The starting design was a 64-residue helical minibinder, modelled against a GIY-YIG nuclease family protein from Eubacteriales.

Target sequence: MDRQNRRELIAAYKGRKVRGGVFGIRNTVSGKILLLSTADLQGCENRFRFSQMTGSCTYSKVQQDWAKYGGQAFCFELYEALEKKEEQTDRQFREDIDTLYELWLEKLQGQALY

Starting binder: MEEELNRLEEELFHVKKDASNEEIRRIIRKLKAFRDRYPYAKSVPDLNLYIGHLERVLAERAAQ

Structure prediction before any mutation:
Amino acid sequence: MDRQNRRELIAAYKGRKVRGGVFGIRNTVSGKILLLSTADLQGCENRFRFSQMTGSCTYSKVQQDWAKYGGQAFCFELYEALEKKEEQTDRQFREDIDTLYELWLEKLQGQALY
Amino acid sequence: MEEELNRLEEELFHVKKDASNEEIRRIIRKLKAFRDRYPYAKSVPDLNLYIGHLERVLAERAAQ
Repeated sequence: MDRQNRRELIAAYKGRKVRGGVFGIRNTVSGKILLLSTADLQGCENRFRFSQMTGSCTYSKVQQDWAKYGGQAFCFELYEALEKKEEQTDRQFREDIDTLYELWLEKLQGQALY
Repeated sequence: MEEELNRLEEELFHVKKDASNEEIRRIIRKLKAFRDRYPYAKSVPDLNLYIGHLERVLAERAAQ
């Protein structure tokens, strides 16, 4: 295997650069927000868009409103992203994400939340 | 590879409900080609979900 092929195989195994963070699923009719965190923002956004395509909601807390208003009434909102540092373990990265989630929960205290 | 995957995902997520069967088949072929070219990519499980959904749409249309 030449050097170029090995680099392409390594990139394929790693996939896209992954960022974690805090996001919301907003009901655009009510303004109500489901606040979430993840170690993989792109994956969560893709799964949300796929749920809109299929009409099948992945989040139980919004299912009643999803059925009532349809998936197209909801939108994905990125609030804050974190890149995992090279020296961080997955556990340490998740701890940073959890801390960020709590800060955003405080920041949104005046909002209607799911 | 990353740019190619991003373009495929944007094409997929912009497919309208009234998209032609030909358009849907073209997207399926692109997703399968990417999976064949990069069979170990972390995105492959999601690609399989997308392919399965689109094939189900075509099958449902053929049954109606």

The binder's first and third helices met the target around its Phe50, with binder Phe13, Leu49, Tyr50 and His53 gathered at that ring. Binder Glu9 and Glu10 formed salt bridges with target Arg16 and Arg49, respectively, while a binder loop rested against target Tyr13.

Every structure and outcome here was computed, with no binding measurement behind it. Each variant was made from the best design so far, called the baseline, and compared with it.

## Position 49

The first variant put arginine in place of binder Leu49, which lay against target Phe50. It came out behind in the prediction and had no reliable pose. A charged side chain may have been a poor neighbor for that ring and for nearby target Arg47.

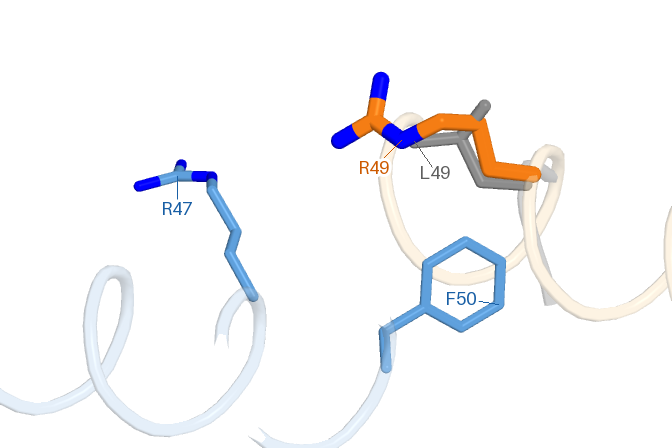
Arginine (orange) in place of binder Leu49 (gray), overlaid on the baseline pose, with target Arg47 and Phe50 in blue. Here and below, any dashes link polar atoms that lie close in one sampled model; the description keeps to bonds found in a majority of the models.

## Position 46

Arginine went in place of binder Asp46, which only grazed target Arg47. The prediction put this variant behind and could not place it with confidence. Reversing the charge probably set up repulsion with that target arginine.

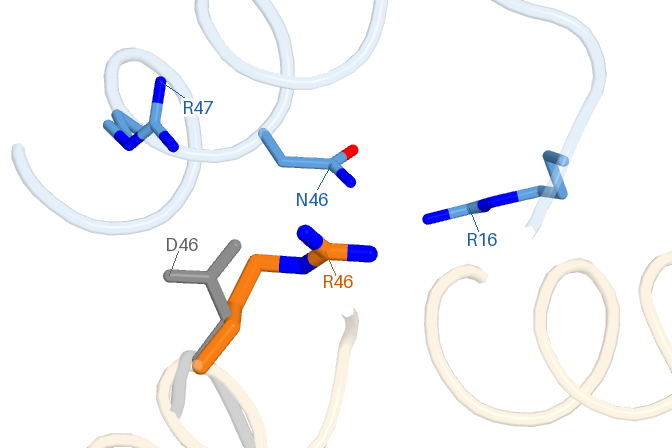
Arginine in place of binder Asp46, overlaid on the baseline pose near target Arg16, Asn46 and Arg47.

## Positions 2, 9 and 40

This binder had leucine in place of Glu2, aspartate in place of Glu9 and arginine in place of Tyr40. Both glutamates had contacted target Arg16, Glu9 also hydrogen-bonded to target Asn46, and the tyrosine skimmed target Ala12 and Tyr13. The combination came out behind. With no dependable pose, the cause remained unclear.

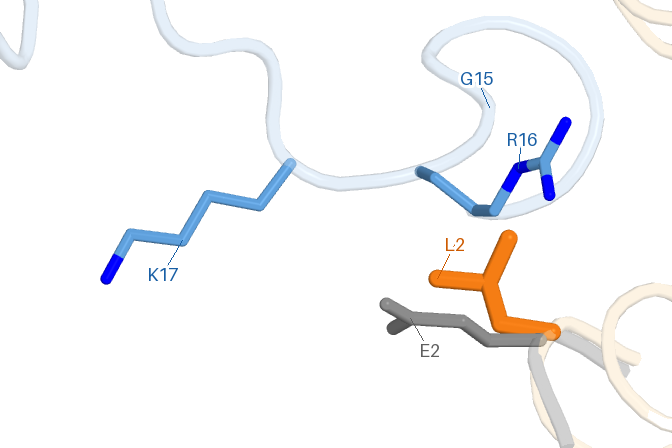
Leucine in place of binder Glu2, overlaid on the baseline pose beside target Gly15, Arg16 and Lys17.

## Positions 2, 6 and 50

Next came glutamine in place of binder Glu2, tryptophan in place of Asn6 and phenylalanine in place of Tyr50. Glu2 had leaned on target Arg16, Asn6 had just reached it, and Tyr50 had met target Phe50. This variant fell behind in the prediction. Its placement was uncertain, and no single change could be blamed.

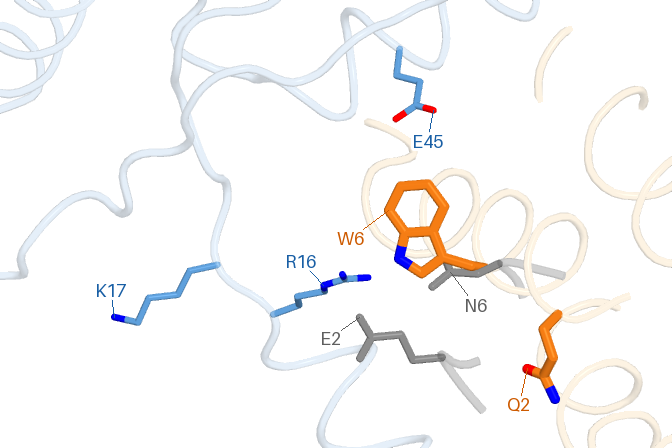
Tryptophan in place of binder Asn6 and glutamine in place of Glu2, with target Arg16, Lys17 and Glu45.

## Position 9

Methionine in place of binder Glu9 replaced a side chain that made a salt bridge to target Arg16 and a hydrogen bond to target Asn46. The variant came out far ahead in the prediction and became the baseline.

The pose shifted, and Met9 settled against target Asn46, although binder Lys42 now sat near the like charge of target Arg16. Burying a carboxylate means stripping away its water, so a flexible, nonpolar side chain may have suited this spot even at the cost of a salt bridge.

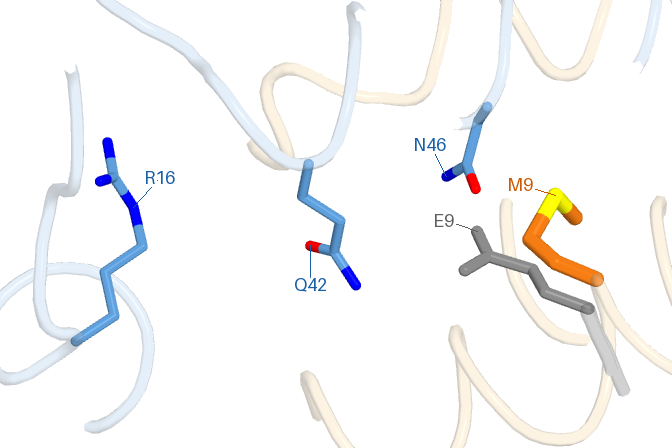
Methionine in place of binder Glu9, with target Arg16, Gln42 and Asn46.

## Positions 46, 49 and 50

The binder's third helix received serine in place of Asp46, serine in place of Leu49 and phenylalanine in place of Tyr50. Asp46 had by now formed a salt bridge with target Arg47, and the other two touched target Phe50. The prediction left this variant far behind.

In a different pose, Ser46 met target Tyr13 and hydrogen-bonded to target Arg16, Ser49 brushed target Arg47, and the new phenylalanine contacted target Tyr13 and Phe50. Losing charge pairing and nonpolar bulk together may have undone the earlier arrangement.

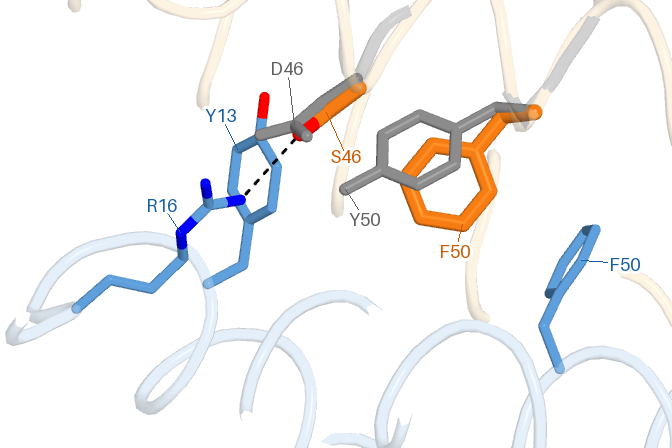
Serine in place of binder Asp46 and phenylalanine in place of Tyr50, with the old binder overlaid on the new pose near target Tyr13, Arg16 and Phe50.

## Position 53

Methionine was tried in place of binder His53, which rested on target Phe50 and Thr54. It came out far behind, with no trustworthy pose. Histidine's flat, polar ring may have offered a fit that a flexible chain could not reproduce.

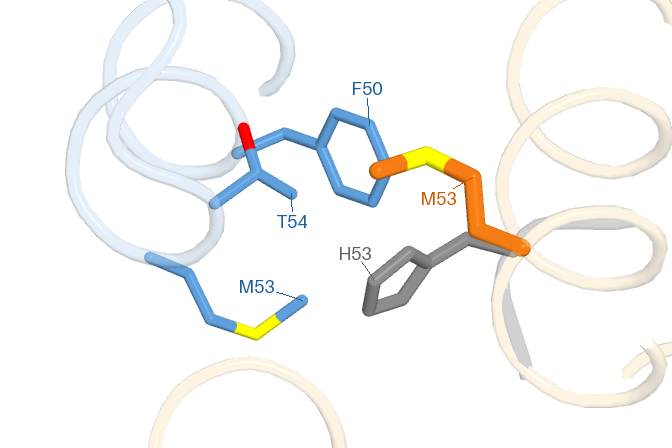
Methionine in place of binder His53, overlaid on the baseline pose with target Phe50, Met53 and Thr54.

## Position 50

Phenylalanine in place of binder Tyr50, a neighbor of target Phe50, was now tested alone. The variant landed far behind in the prediction and lacked a convincing pose. Only a hydroxyl had been removed, and the tyrosine's contacts did not explain why it mattered.

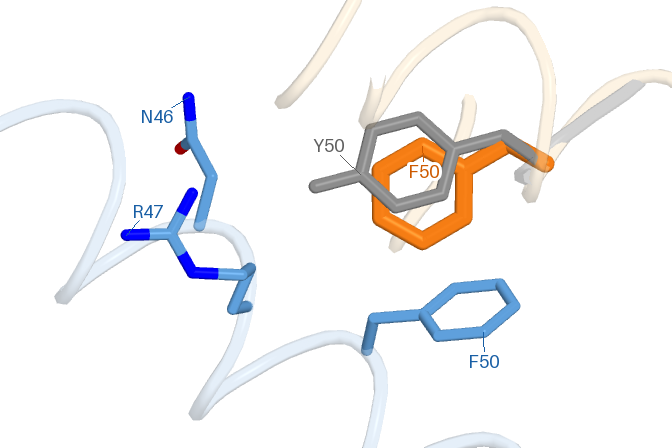
Phenylalanine in place of binder Tyr50, overlaid on the baseline pose with target Asn46, Arg47 and Phe50.

## Position 13

This variant had methionine in place of binder Phe13, whose ring lay across target Asn46, Arg49 and Phe50. It came out far behind. Methionine reached the same residues, and binder Leu12 gained contact with target Phe50, so lost partners were not the explanation. The broad, rigid ring probably filled the space better.

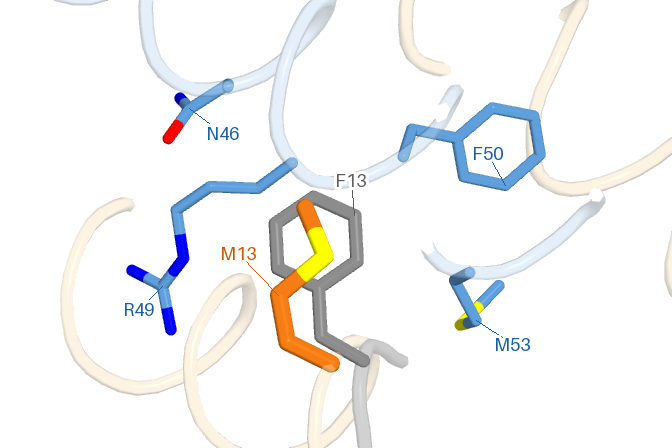
Methionine in place of binder Phe13, with target Asn46, Arg49, Phe50 and Met53.

## Position 12

Phenylalanine went in place of binder Leu12, which touched target Met53. The prediction put it ahead, and Phe12 joined Met9 in the baseline.

The ring reached both target Phe50 and Met53, likely covering this nonpolar patch more fully. Binder Leu5 gained contact with target Gln42, as did binder Glu2 through a backbone hydrogen bond. Binder His53 traded target Thr54 for Met53, and binder Lys42 no longer crowded target Arg16.

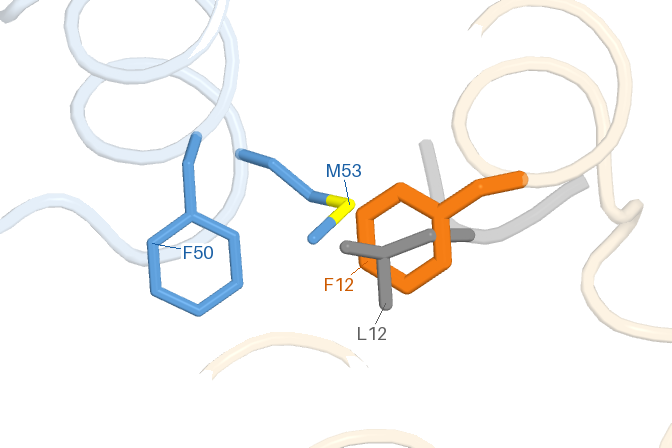
Phenylalanine in place of binder Leu12, with target Phe50 and Met53.

## Positions 1, 12 and 40

The binder took leucine in place of Met1, methionine in place of Phe12 and glutamate in place of Tyr40. Met1 had touched target Arg16, and Phe12 had covered target Phe50 and Met53. Tyr40 had rested on target Leu9 and Tyr13, with a backbone hydrogen bond to the latter. Together the changes came out far behind.

Leu1 met target Tyr13, but Met12 scarcely reached the ring's former partners and Glu40 only brushed target Lys14. Thinner packing at both former aromatic positions was a plausible cause.

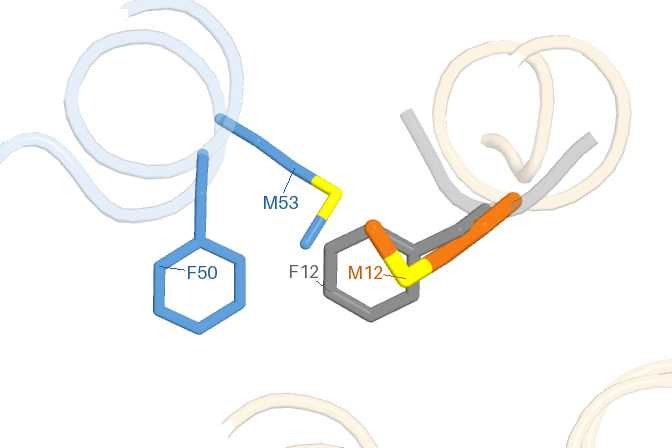
Methionine in place of binder Phe12, with the old binder overlaid on the new pose at target Phe50 and Met53.

## Positions 2, 9 and 38

Here the binder carried glutamine in place of Glu2, tyrosine in place of Met9 and phenylalanine in place of Tyr38. Glu2 had contacted target Arg16, Lys17 and Gln42, while Met9 met target Asn46 and Tyr38 met target Ala12. The variant finished behind in the prediction.

Gln2 hydrogen-bonded to target Gln42, and Tyr9 lay against target Gln42 and Asn46. Phe38 found no lasting partner, however, and binder Met1, Leu5 and Pro39 lost contacts, perhaps outweighing the gains.

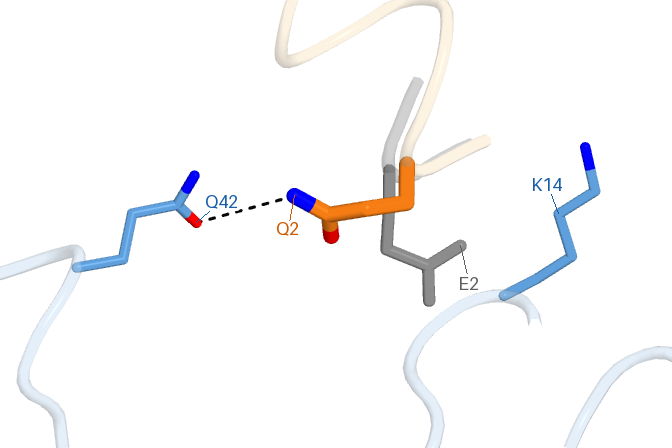
Glutamine in place of binder Glu2, with the old binder overlaid on the new pose near target Lys14 and Gln42.

## Position 50 again

Glutamine in place of binder Tyr50 put an amide where a ring had met target Phe50. It came out far behind, and its pose was unresolved. Since phenylalanine alone had also fallen behind, neither polarity nor a ring seemed sufficient by itself.

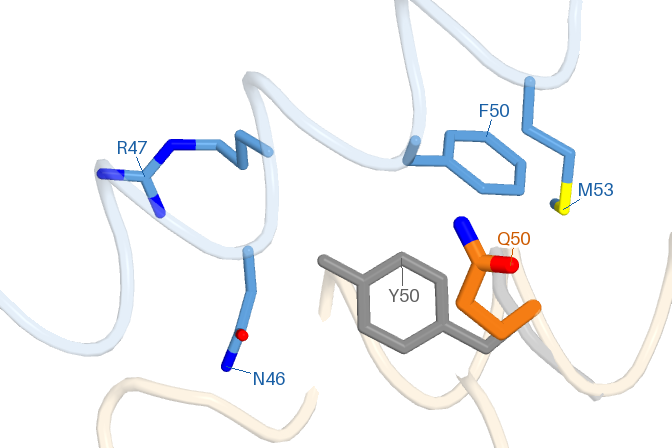
Glutamine in place of binder Tyr50, overlaid on the baseline pose with target Asn46, Arg47, Phe50 and Met53.

## Position 5

Tyrosine went in place of binder Leu5, which sat against target Gln42. The prediction was about level, and the baseline kept leucine. Tyrosine held the same partner and binder Asn6 gained a hydrogen bond to it, but binder Glu2, Pro39 and His53 lost contacts. The effects may have cancelled.

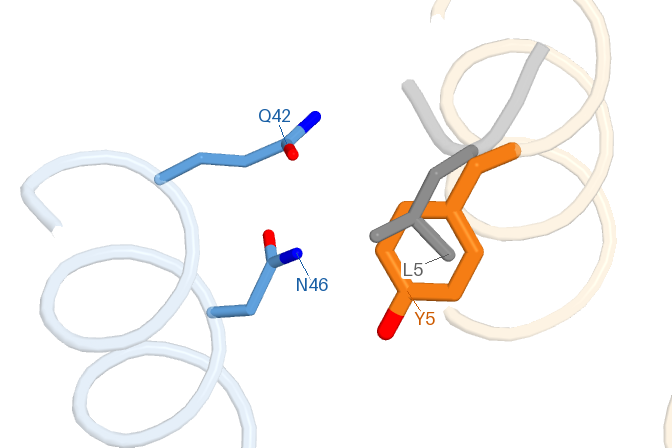
Tyrosine in place of binder Leu5, with target Gln42 and Asn46.

## Positions 42, 49 and 50

This binder combined glutamate in place of Lys42, glutamine in place of Leu49 and phenylalanine in place of Tyr50. Lys42 had skimmed target Val18, Ala39 and Asp40. Leu49 by now only grazed target Phe50, while Tyr50 sat against it. The variant came out ahead in the prediction, and all three changes entered the baseline.

Glu42 formed a salt bridge with target Arg16 and a hydrogen bond with target Tyr13. Gln49 lay against target Phe50, and the new phenylalanine met target Asn46 and Phe50. The charge pairing may have helped offset a phenylalanine that had fared badly alone on an earlier baseline, but no variant isolated the source of the gain.

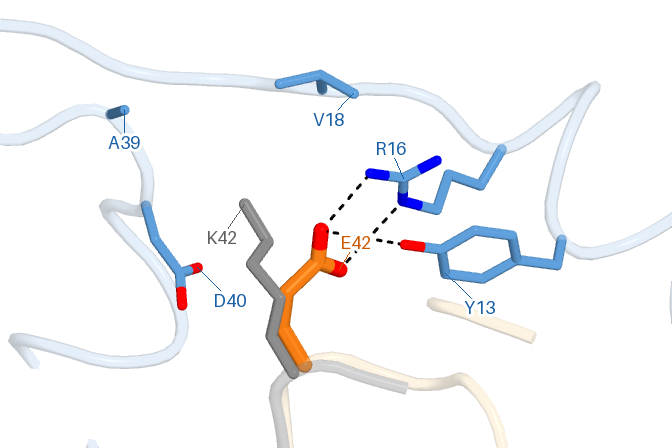
Glutamate in place of binder Lys42, with target Tyr13, Arg16, Val18, Ala39 and Asp40.

## Positions 40, 49 and 50

The changes were methionine in place of binder Tyr40, isoleucine in place of Gln49 and asparagine in place of the binder's Phe50. Tyr40 had contacted target Ile10 and Tyr13; the others met target Phe50, with the ring also reaching target Asn46. This variant fell far behind and could not be placed reliably. Removing both rings may have cost too much packing surface.

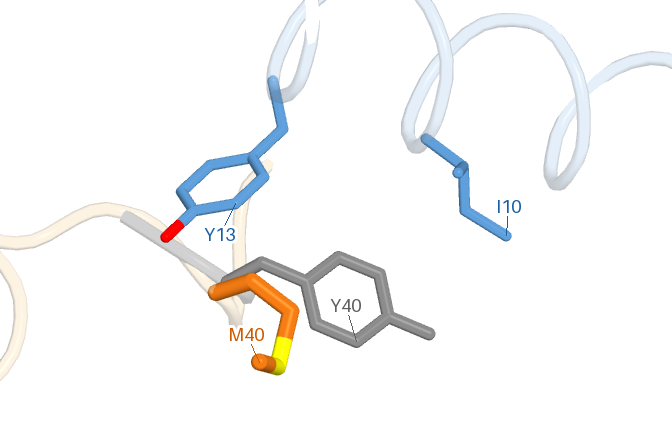
Methionine in place of binder Tyr40, overlaid on the baseline pose with target Ile10 and Tyr13.

## Position 12 again

Isoleucine went in place of binder Phe12, which spanned target Phe50 and Met53. The prediction put it far behind, without a credible pose. Being nonpolar was apparently not enough: isoleucine is shorter, and its branch near the backbone may have fitted poorly.

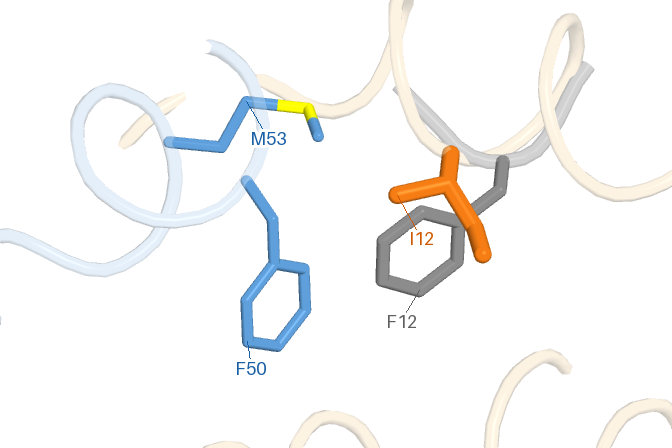
Isoleucine in place of binder Phe12, with target Phe50 and Met53.

## Positions 12, 42 and 50

The binder received leucine in place of Phe12, arginine in place of Glu42 and arginine in place of its Phe50. Both rings had touched target Phe50, and the glutamate had paired with target Arg16 and Tyr13. The variant came out far behind. No dependable pose emerged, though lost aromatic packing and added positive charge near target arginines could both have contributed.

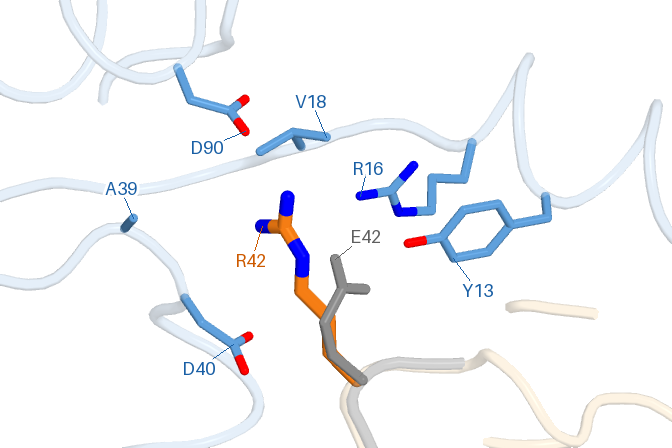
Arginine in place of binder Glu42, overlaid on the baseline pose with target residues including Tyr13, Arg16 and Asp40.

## What the predictions favored

The best design carried Met9, Phe12, Glu42, Gln49 and Phe50 as its changes. It came out far ahead of the start in the prediction, with a confidently modelled interface.

Final binder: MEEELNRLMEEFFHVKKDASNEEIRRIIRKLKAFRDRYPYAESVPDLNQFIGHLERVLAERAAQ

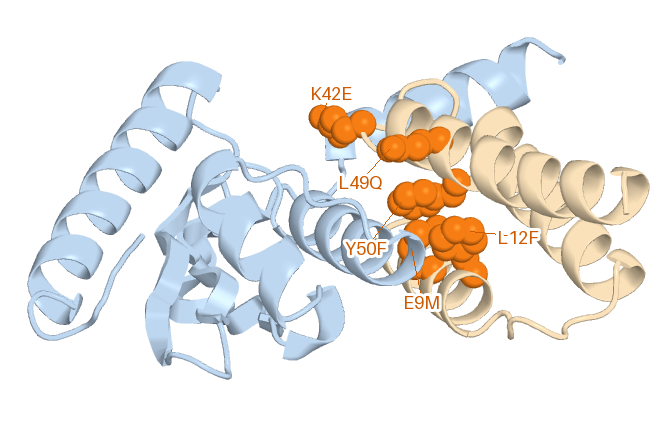
The final complex, with the target pale blue, the binder pale orange and side chains that differ from the start as orange spheres.

Above all, the predictions favored rings around target Phe50: phenylalanine at binder positions 12 and 13, histidine at 53 and an aromatic residue at 50. At that last position, tyrosine beat phenylalanine as a lone change, and phenylalanine came out ahead only alongside Glu42 and Gln49. Against target Asn46, methionine was the preferred choice at binder position 9.

Around this core, the favored design met target arginines with acids, pairing binder Glu10 with Arg49, Glu42 with Arg16 and Asp46 with Arg47. It also kept binder Tyr40 against target Ile10 and Tyr13, though that tyrosine was never changed alone. Binder position 5 accepted either leucine or tyrosine. The predictions argued against adding positive charge near the target's arginines, and against trading the central rings for flexible or branched chains.